A nanobody against an alphaproteobacterial response regulator

The target was a response regulator from Alphaproteobacteria, or possibly one domain of it. Its binding site was a helical surface with hydrophobic and acidic patches, bordered by loops.

Target sequence: MTGPLFQKHILTVEDEPLVAMLLEDMLEQEGAIVVGPSMRLDQAMELAQTRKIDAAILDVNLGGQNSFALAELLKERGVPHLFVTGYGESVRSEAQTDAPILAKPFRVTEVRDVLVRLLSETAGR

Starting nanobody: QVQLQESGGGLVQAGGSLRLSCAASGTLYFILASGWYRQAPGKEREFVATISINGRTNYADSVKGRFTISRDNAKNTVYLQMNSLKPEDTAVYYCAVIPNLGADLRYWGQGTQVTVSS

Predicted structure:
Amino acid sequence: MTGPLFQKHILTVEDEPLVAMLLEDMLEQEGAIVVGPSMRLDQAMELAQTRKIDAAILDVNLGGQNSFALAELLKERGVPHLFVTGYGESVRSEAQTDAPILAKPFRVTEVRDVLVRLLSETAGR
Amino acid sequence: QVQLQESGGGLVQAGGSLRLSCAASGTLYFILASGWYRQAPGKEREFVATISINGRTNYADSVKGRFTISRDNAKNTVYLQMNSLKPEDTAVYYCAVIPNLGADLRYWGQGTQVTVSS
């Protein structure tokens, strides 16, 4: 079945194995191609520089490091992204970002819907 | 609420086997993902194995080839078969689940002690 995420390359950066697996399952069910999942910032930065990526899902905290440098790299390359966090609105003021933020706990359908919107906005430009 | 009942821990000699069980109960839920984590004294908790409702599995490198995670959806139970046990596997083993209520909404059991003597 083809949907809006079909064959889109989605970078997934999440350091909790249960959450990463759940996101991977949702993306594969939607027909997307998962890049990662990566649990480490250095690995995620390498993937962002070397792989085709249509959009990204970024956990704010990766084992005590934030993902803001990765988000800036993706922005510079025109790759839309969203943040997933337990910290909520503080991400906007600290990162100075317009990217969508989903607080944990989130439903995988919320992630799917944000990705669809991000890809639609990019394509319509 | 999801309630988790762990069983199967104990004392075993190196090279032996144990099978851990984690039965989930509670009202009106489906388990989207389940996992086993462990914590040895003085160390941080580490993941051991995870399994999704769709059968995707993941293992820590230290247990690959020796441990197998599986599930019985009819019983809402996840298992960890632990073979070729080593003293380094000594830890409290915790079951964790993500029900269909949210991706980071994780429920934990109380833990079961696994002790591997040399």

All structures and binding effects described here were inferred by computation, and none was observed in an experiment. Numbering is sequential along each chain, not by an antibody scheme.

In the starting model, the binder covered the target's hydrophobic P17, L18, M21 and L22. Its CDR2 faced the target's acidic E24, D25 and E28, while CDR3 ran along the target loop from K104 to R107. Each mutant was made from the reference, meaning the best design up to that point, and compared with it.

With I51→Y in CDR2, binding was expected to stay level with the reference. Isoleucine and tyrosine alike only grazed the target's M21, so the aromatic ring added nothing to the interface. The mutation was not kept.

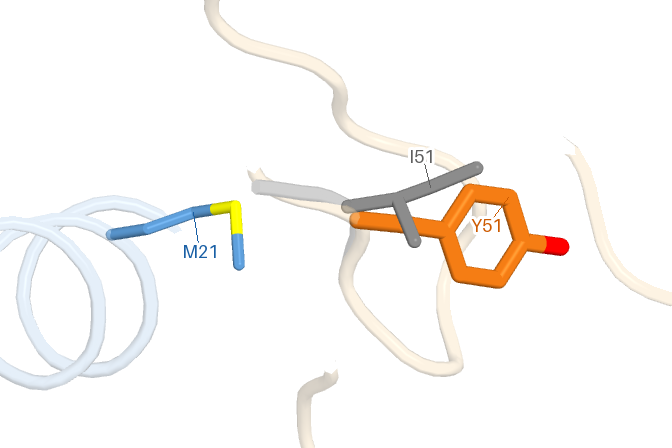
The binder's I51→Y near the target's M21, with the old side chain gray, the new one orange and target residues blue, as in all close-ups. The close-ups each come from a single predicted structure, whose polar contacts are dashed; the text goes by what most predictions agree on, which may be fewer bonds.

Introduced into CDR1, A33→V was a predicted improvement. Alanine had scarcely reached the target's L18 and M21, whereas valine packed against both and against L22, its extra methyl groups probably filling a hydrophobic gap. CDR3 contacts also shifted: the binder's D104 and L105 gained contacts with the target's F106 and P105, respectively, while its N100 lost a hydrogen bond to the target's R107. This mutant became the reference.

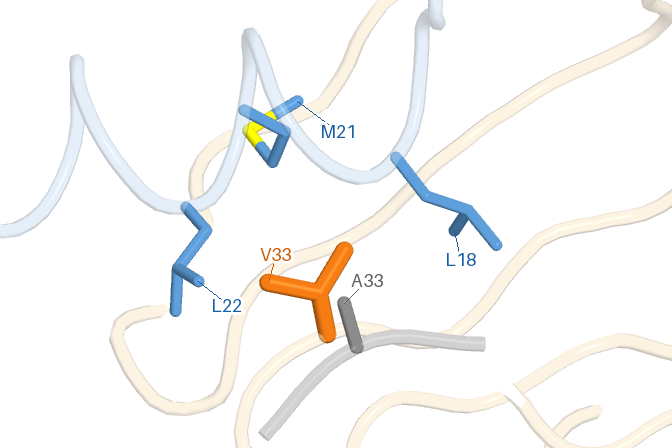
The binder's A33→V with the target's L18, M21 and L22.

The G35→Y + T57→L + D104→S mutant was predicted to bind far less avidly than the reference. The binder's G35 and T57 had been at the margins of the interface, while its D104 had packed against the target's P105 and F106 and hydrogen-bonded to the F106 backbone. The mutant could not be placed reliably on the target, so the loss could not be traced to any one mutation. All were discarded.

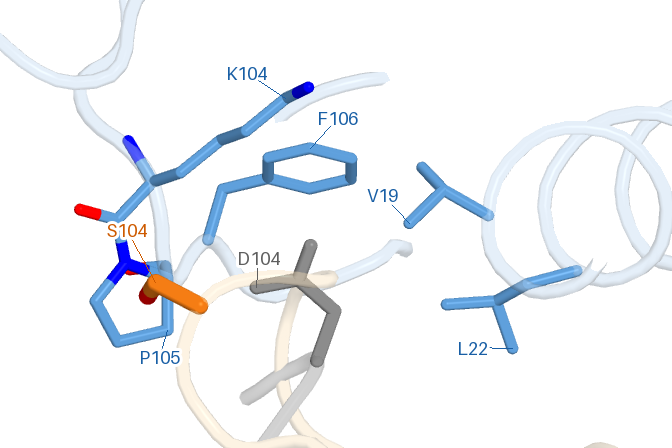
The binder's D104→S, laid onto the earlier design's pose, with the target's V19, L22, K104, P105 and F106.

With S34→I + R56→H + G102→W, binding was expected to decrease. The binder's position 34 remained peripheral, and its new W102 packed against the target's P105, F106 and R107. Its R56 had formed salt bridges with the target's E24 and E28; histidine hydrogen-bonded to D25 and E28 but made no salt bridge. Losing a positive charge beside this acidic patch may have outweighed the new packing, although its effect was not isolated. The reference stood.

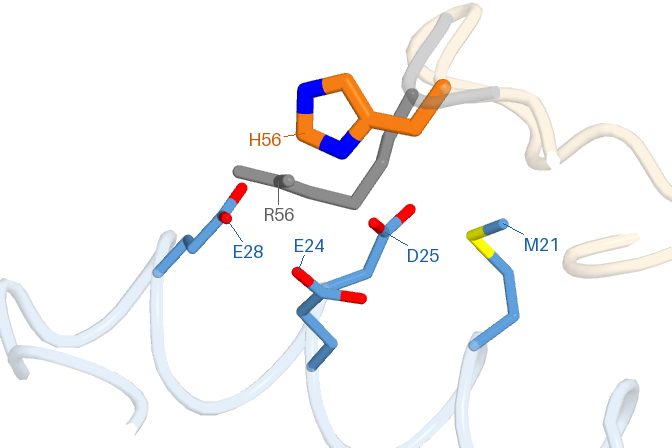
The binder's R56→H with the target's M21, E24, D25 and E28.

On its own, D104→A in CDR3 improved predicted binding. Alanine kept the main-chain hydrogen bond and the packing with the target's F106, but gave up the aspartate's side-chain hydrogen bond and its contact with the target's P105. A plausible explanation was that removing water from a carboxylate on this nonpolar surface had cost more than its hydrogen bond returned. The mutation was carried forward.

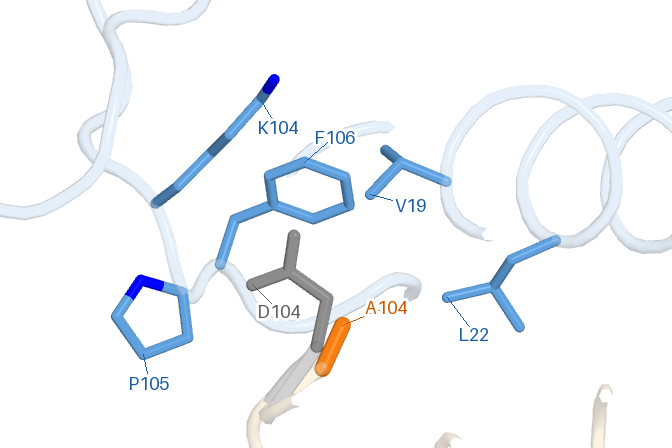
The binder's D104→A with the target's V19, L22, K104, P105 and F106.

The S52→T mutant, altered in CDR2, was predicted to bind less avidly than the reference. Like serine, threonine packed on the target's M21 and hydrogen-bonded to D25. It also packed on D25, and the binder's N54 and R56 gained contacts nearby. The contacts therefore did not explain the loss, though the branched side chain may have fitted awkwardly. Serine was retained.

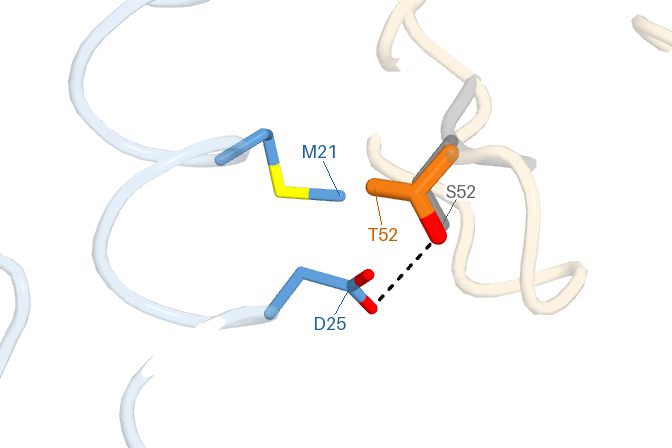
The binder's S52→T with the target's M21 and D25.

With N54→F + A103→L + R106→L, binding was expected to increase. In CDR2, phenylalanine packed against the target's D25 and Q29, where asparagine had only brushed D25. In CDR3, L103 extended the alanine's contact with the target's P105 to R107. The binder's L106 still packed on the target's E16 and L18, although the arginine's salt bridge to E16 was gone. Broader nonpolar contact may have supplied the gain, but no single mutation could be credited. The combination became the reference.

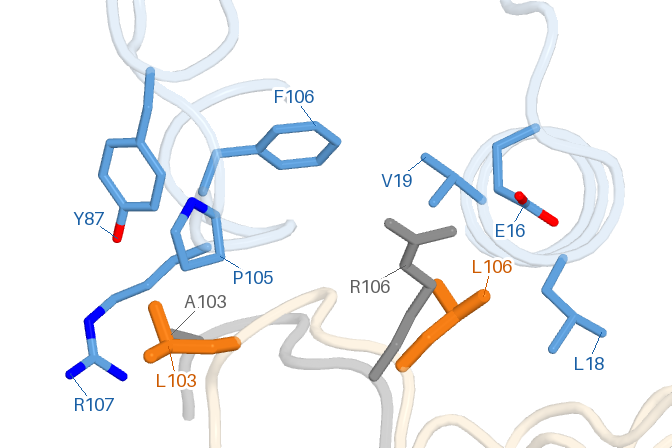
The binder's R106→L and A103→L with the target's E16, L18, V19, Y87, P105, F106 and R107.

The mutation F54→G was predicted to be neutral. Glycine lost the ring's packing on the target's D25 and Q29, and the binder's S52 lost its hydrogen bond to D25. These contacts apparently mattered little, which suggested that the preceding gain owed more to the CDR3 mutations. Phenylalanine stayed in the reference.

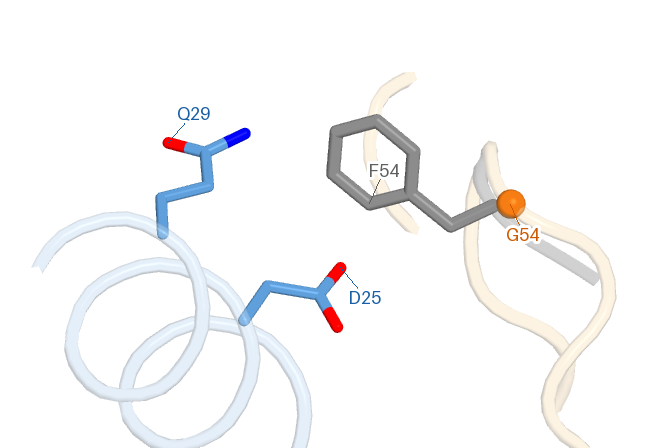
The binder's F54→G with the target's D25 and Q29.

The I98→A mutant, altered in CDR3, was predicted to bind far less avidly. Isoleucine had packed against the target's L18, V19 and L22, whereas alanine made no lasting contact. The binder's L103 and L105 also lost packing on the target loop. Shortening this side chain probably left a void in the hydrophobic center of the interface, for which new hydrogen bonds elsewhere did not compensate. The mutation was rejected.

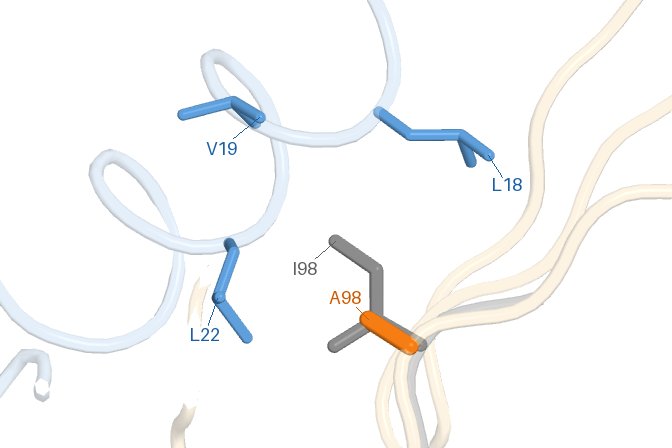
The binder's I98→A with the target's L18, V19 and L22.

With I51→R, binding was expected to match the reference. Isoleucine had only skimmed the target's M21, and arginine made no persistent contact. Together with the earlier tyrosine, this suggested that position 51 lay outside the working interface, where even a positive charge brought no benefit. The reference was unchanged.

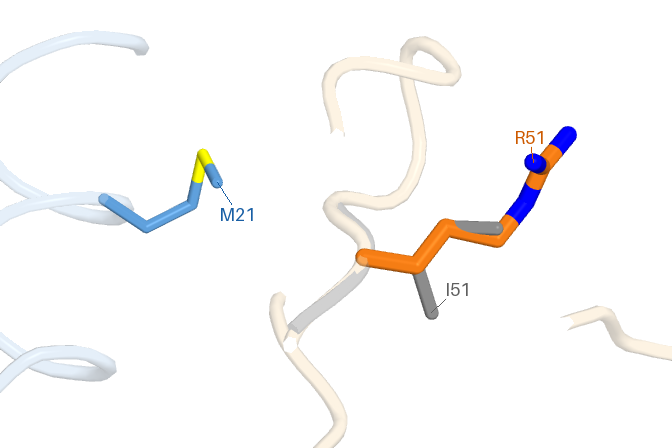
The binder's I51→R near the target's M21.

In CDR1, L32→Y was a predicted setback. Both side chains packed on the target's L22, so the contacts offered no clear cause. A rigid ring with a polar tip may have suited this surface less well than an aliphatic side chain. Leucine was kept.

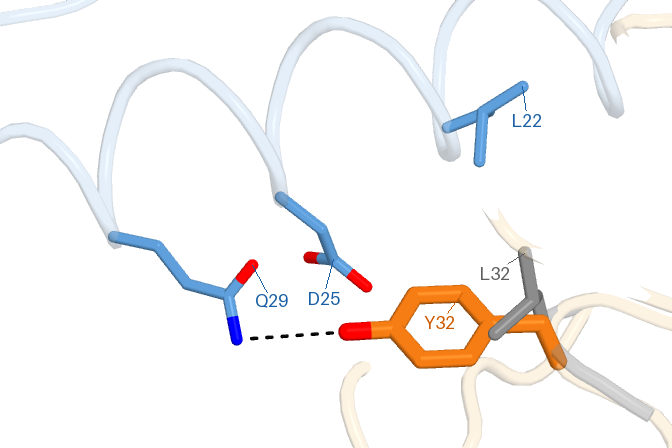
The binder's L32→Y with the target's L22, D25 and Q29.

The L106→M mutant was predicted to bind about as avidly as the reference. Methionine packed on the target's E16 and L18, as leucine had, while the binder's framework residue Y37 rearranged its contacts with the same pair. Either nonpolar side chain appeared adequate, and leucine remained.

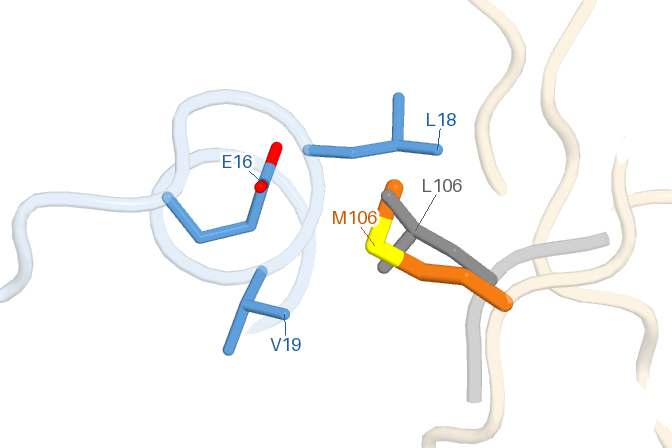
The binder's L106→M with the target's E16, L18 and V19.

With R56→Y + G102→A + L106→T, binding was expected to decrease. Tyrosine made only glancing contacts where arginine had formed salt bridges with the target's E24, D25 and E28. The binder's position 102 stayed marginal. Its shorter T106 no longer packed on the target's E16 and L18, and its Y37 lost its hold on both. Either the lost charge or the lost packing could have been responsible, and none of the mutations was adopted.

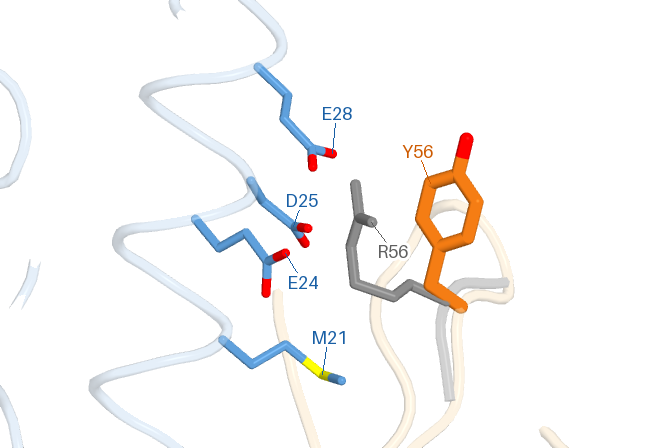
The binder's R56→Y with the target's M21, E24, D25 and E28.

Introduced into CDR3, A104→G was predicted to be a large setback. Alanine had packed on the target's F106 and paired with its backbone; glycine only brushed F106 and its neighbors. The backbone hydrogen bond passed to the binder's L103, which lost its packing on the target's P105. Removing the methyl group probably both sacrificed packing and loosened the loop, letting it slip out of register. Alanine was retained.

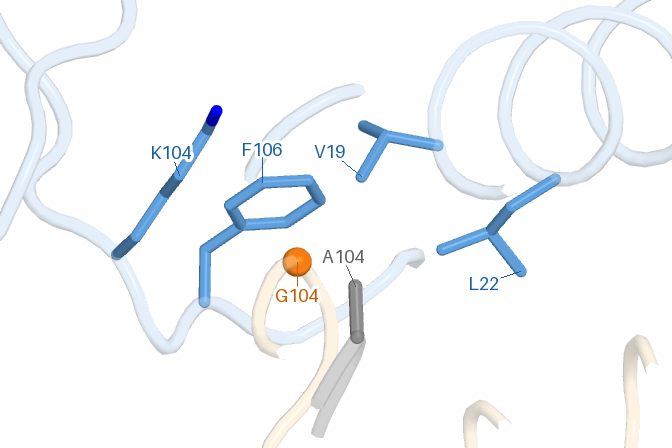
The binder's A104→G with the target's V19, L22, K104 and F106.

The S52→K mutant was predicted to bind far less avidly than the reference. Lysine replaced the serine's hydrogen bond to the target's D25 with salt bridges to D25 and E28. However, the binder's V33 lost its packing on the target's L22, and its F54 lost contact with D25 and Q29. Taken with the threonine result, this suggested a site too confined for a larger side chain, even one of complementary charge. The mutation was discarded.

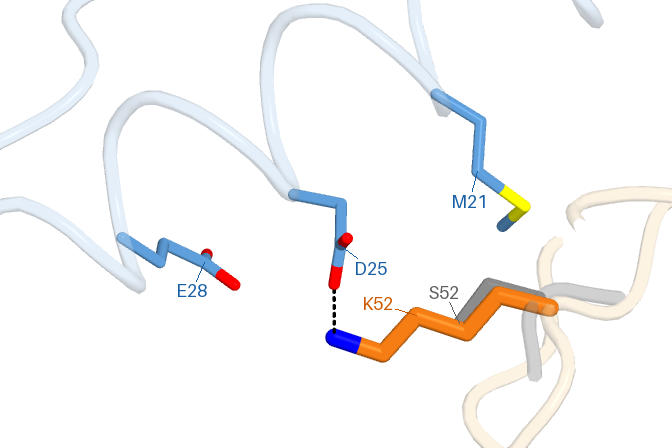
The binder's S52→K with the target's M21, D25 and E28.

The best design overall carried A33→V + N54→F + A103→L + D104→A + R106→L. It was predicted to bind far better than the starting nanobody, and its interface was modelled with confidence.

Final nanobody: QVQLQESGGGLVQAGGSLRLSCAASGTLYFILVSGWYRQAPGKEREFVATISIFGRTNYADSVKGRFTISRDNAKNTVYLQMNSLKPEDTAVYYCAVIPNLGLALLYWGQGTQVTVSS

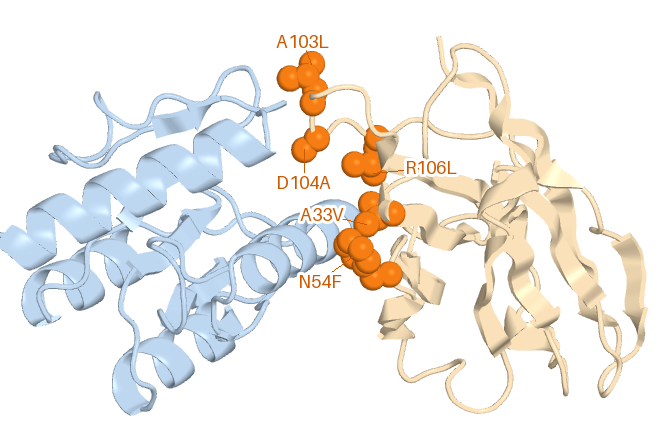
The final complex, with the target pale blue, the binder pale orange and the side chains that differ from the start as orange spheres.

Above all, the predictions favored close aliphatic packing on the target's L18, V19, M21 and L22, supplied by the binder's I98, V33 and L32. Along the target's P105 to R107 loop, they favored alanine at binder position 104, which combined a small nonpolar side chain with backbone pairing to the target's F106. Leucines at binder positions 103 and 106 were favored as part of a combination, and methionine served equally at 106. Facing the target's acidic patch, the predictions favored a small serine at binder position 52 and probably arginine at 56, although that arginine was only replaced alongside other mutations. Binder positions 51 and 54 were tolerant. The changes to avoid, according to the models, were shortening I98, placing glycine or aspartate at 104, putting tyrosine at 32, and enlarging S52, even to gain salt bridges.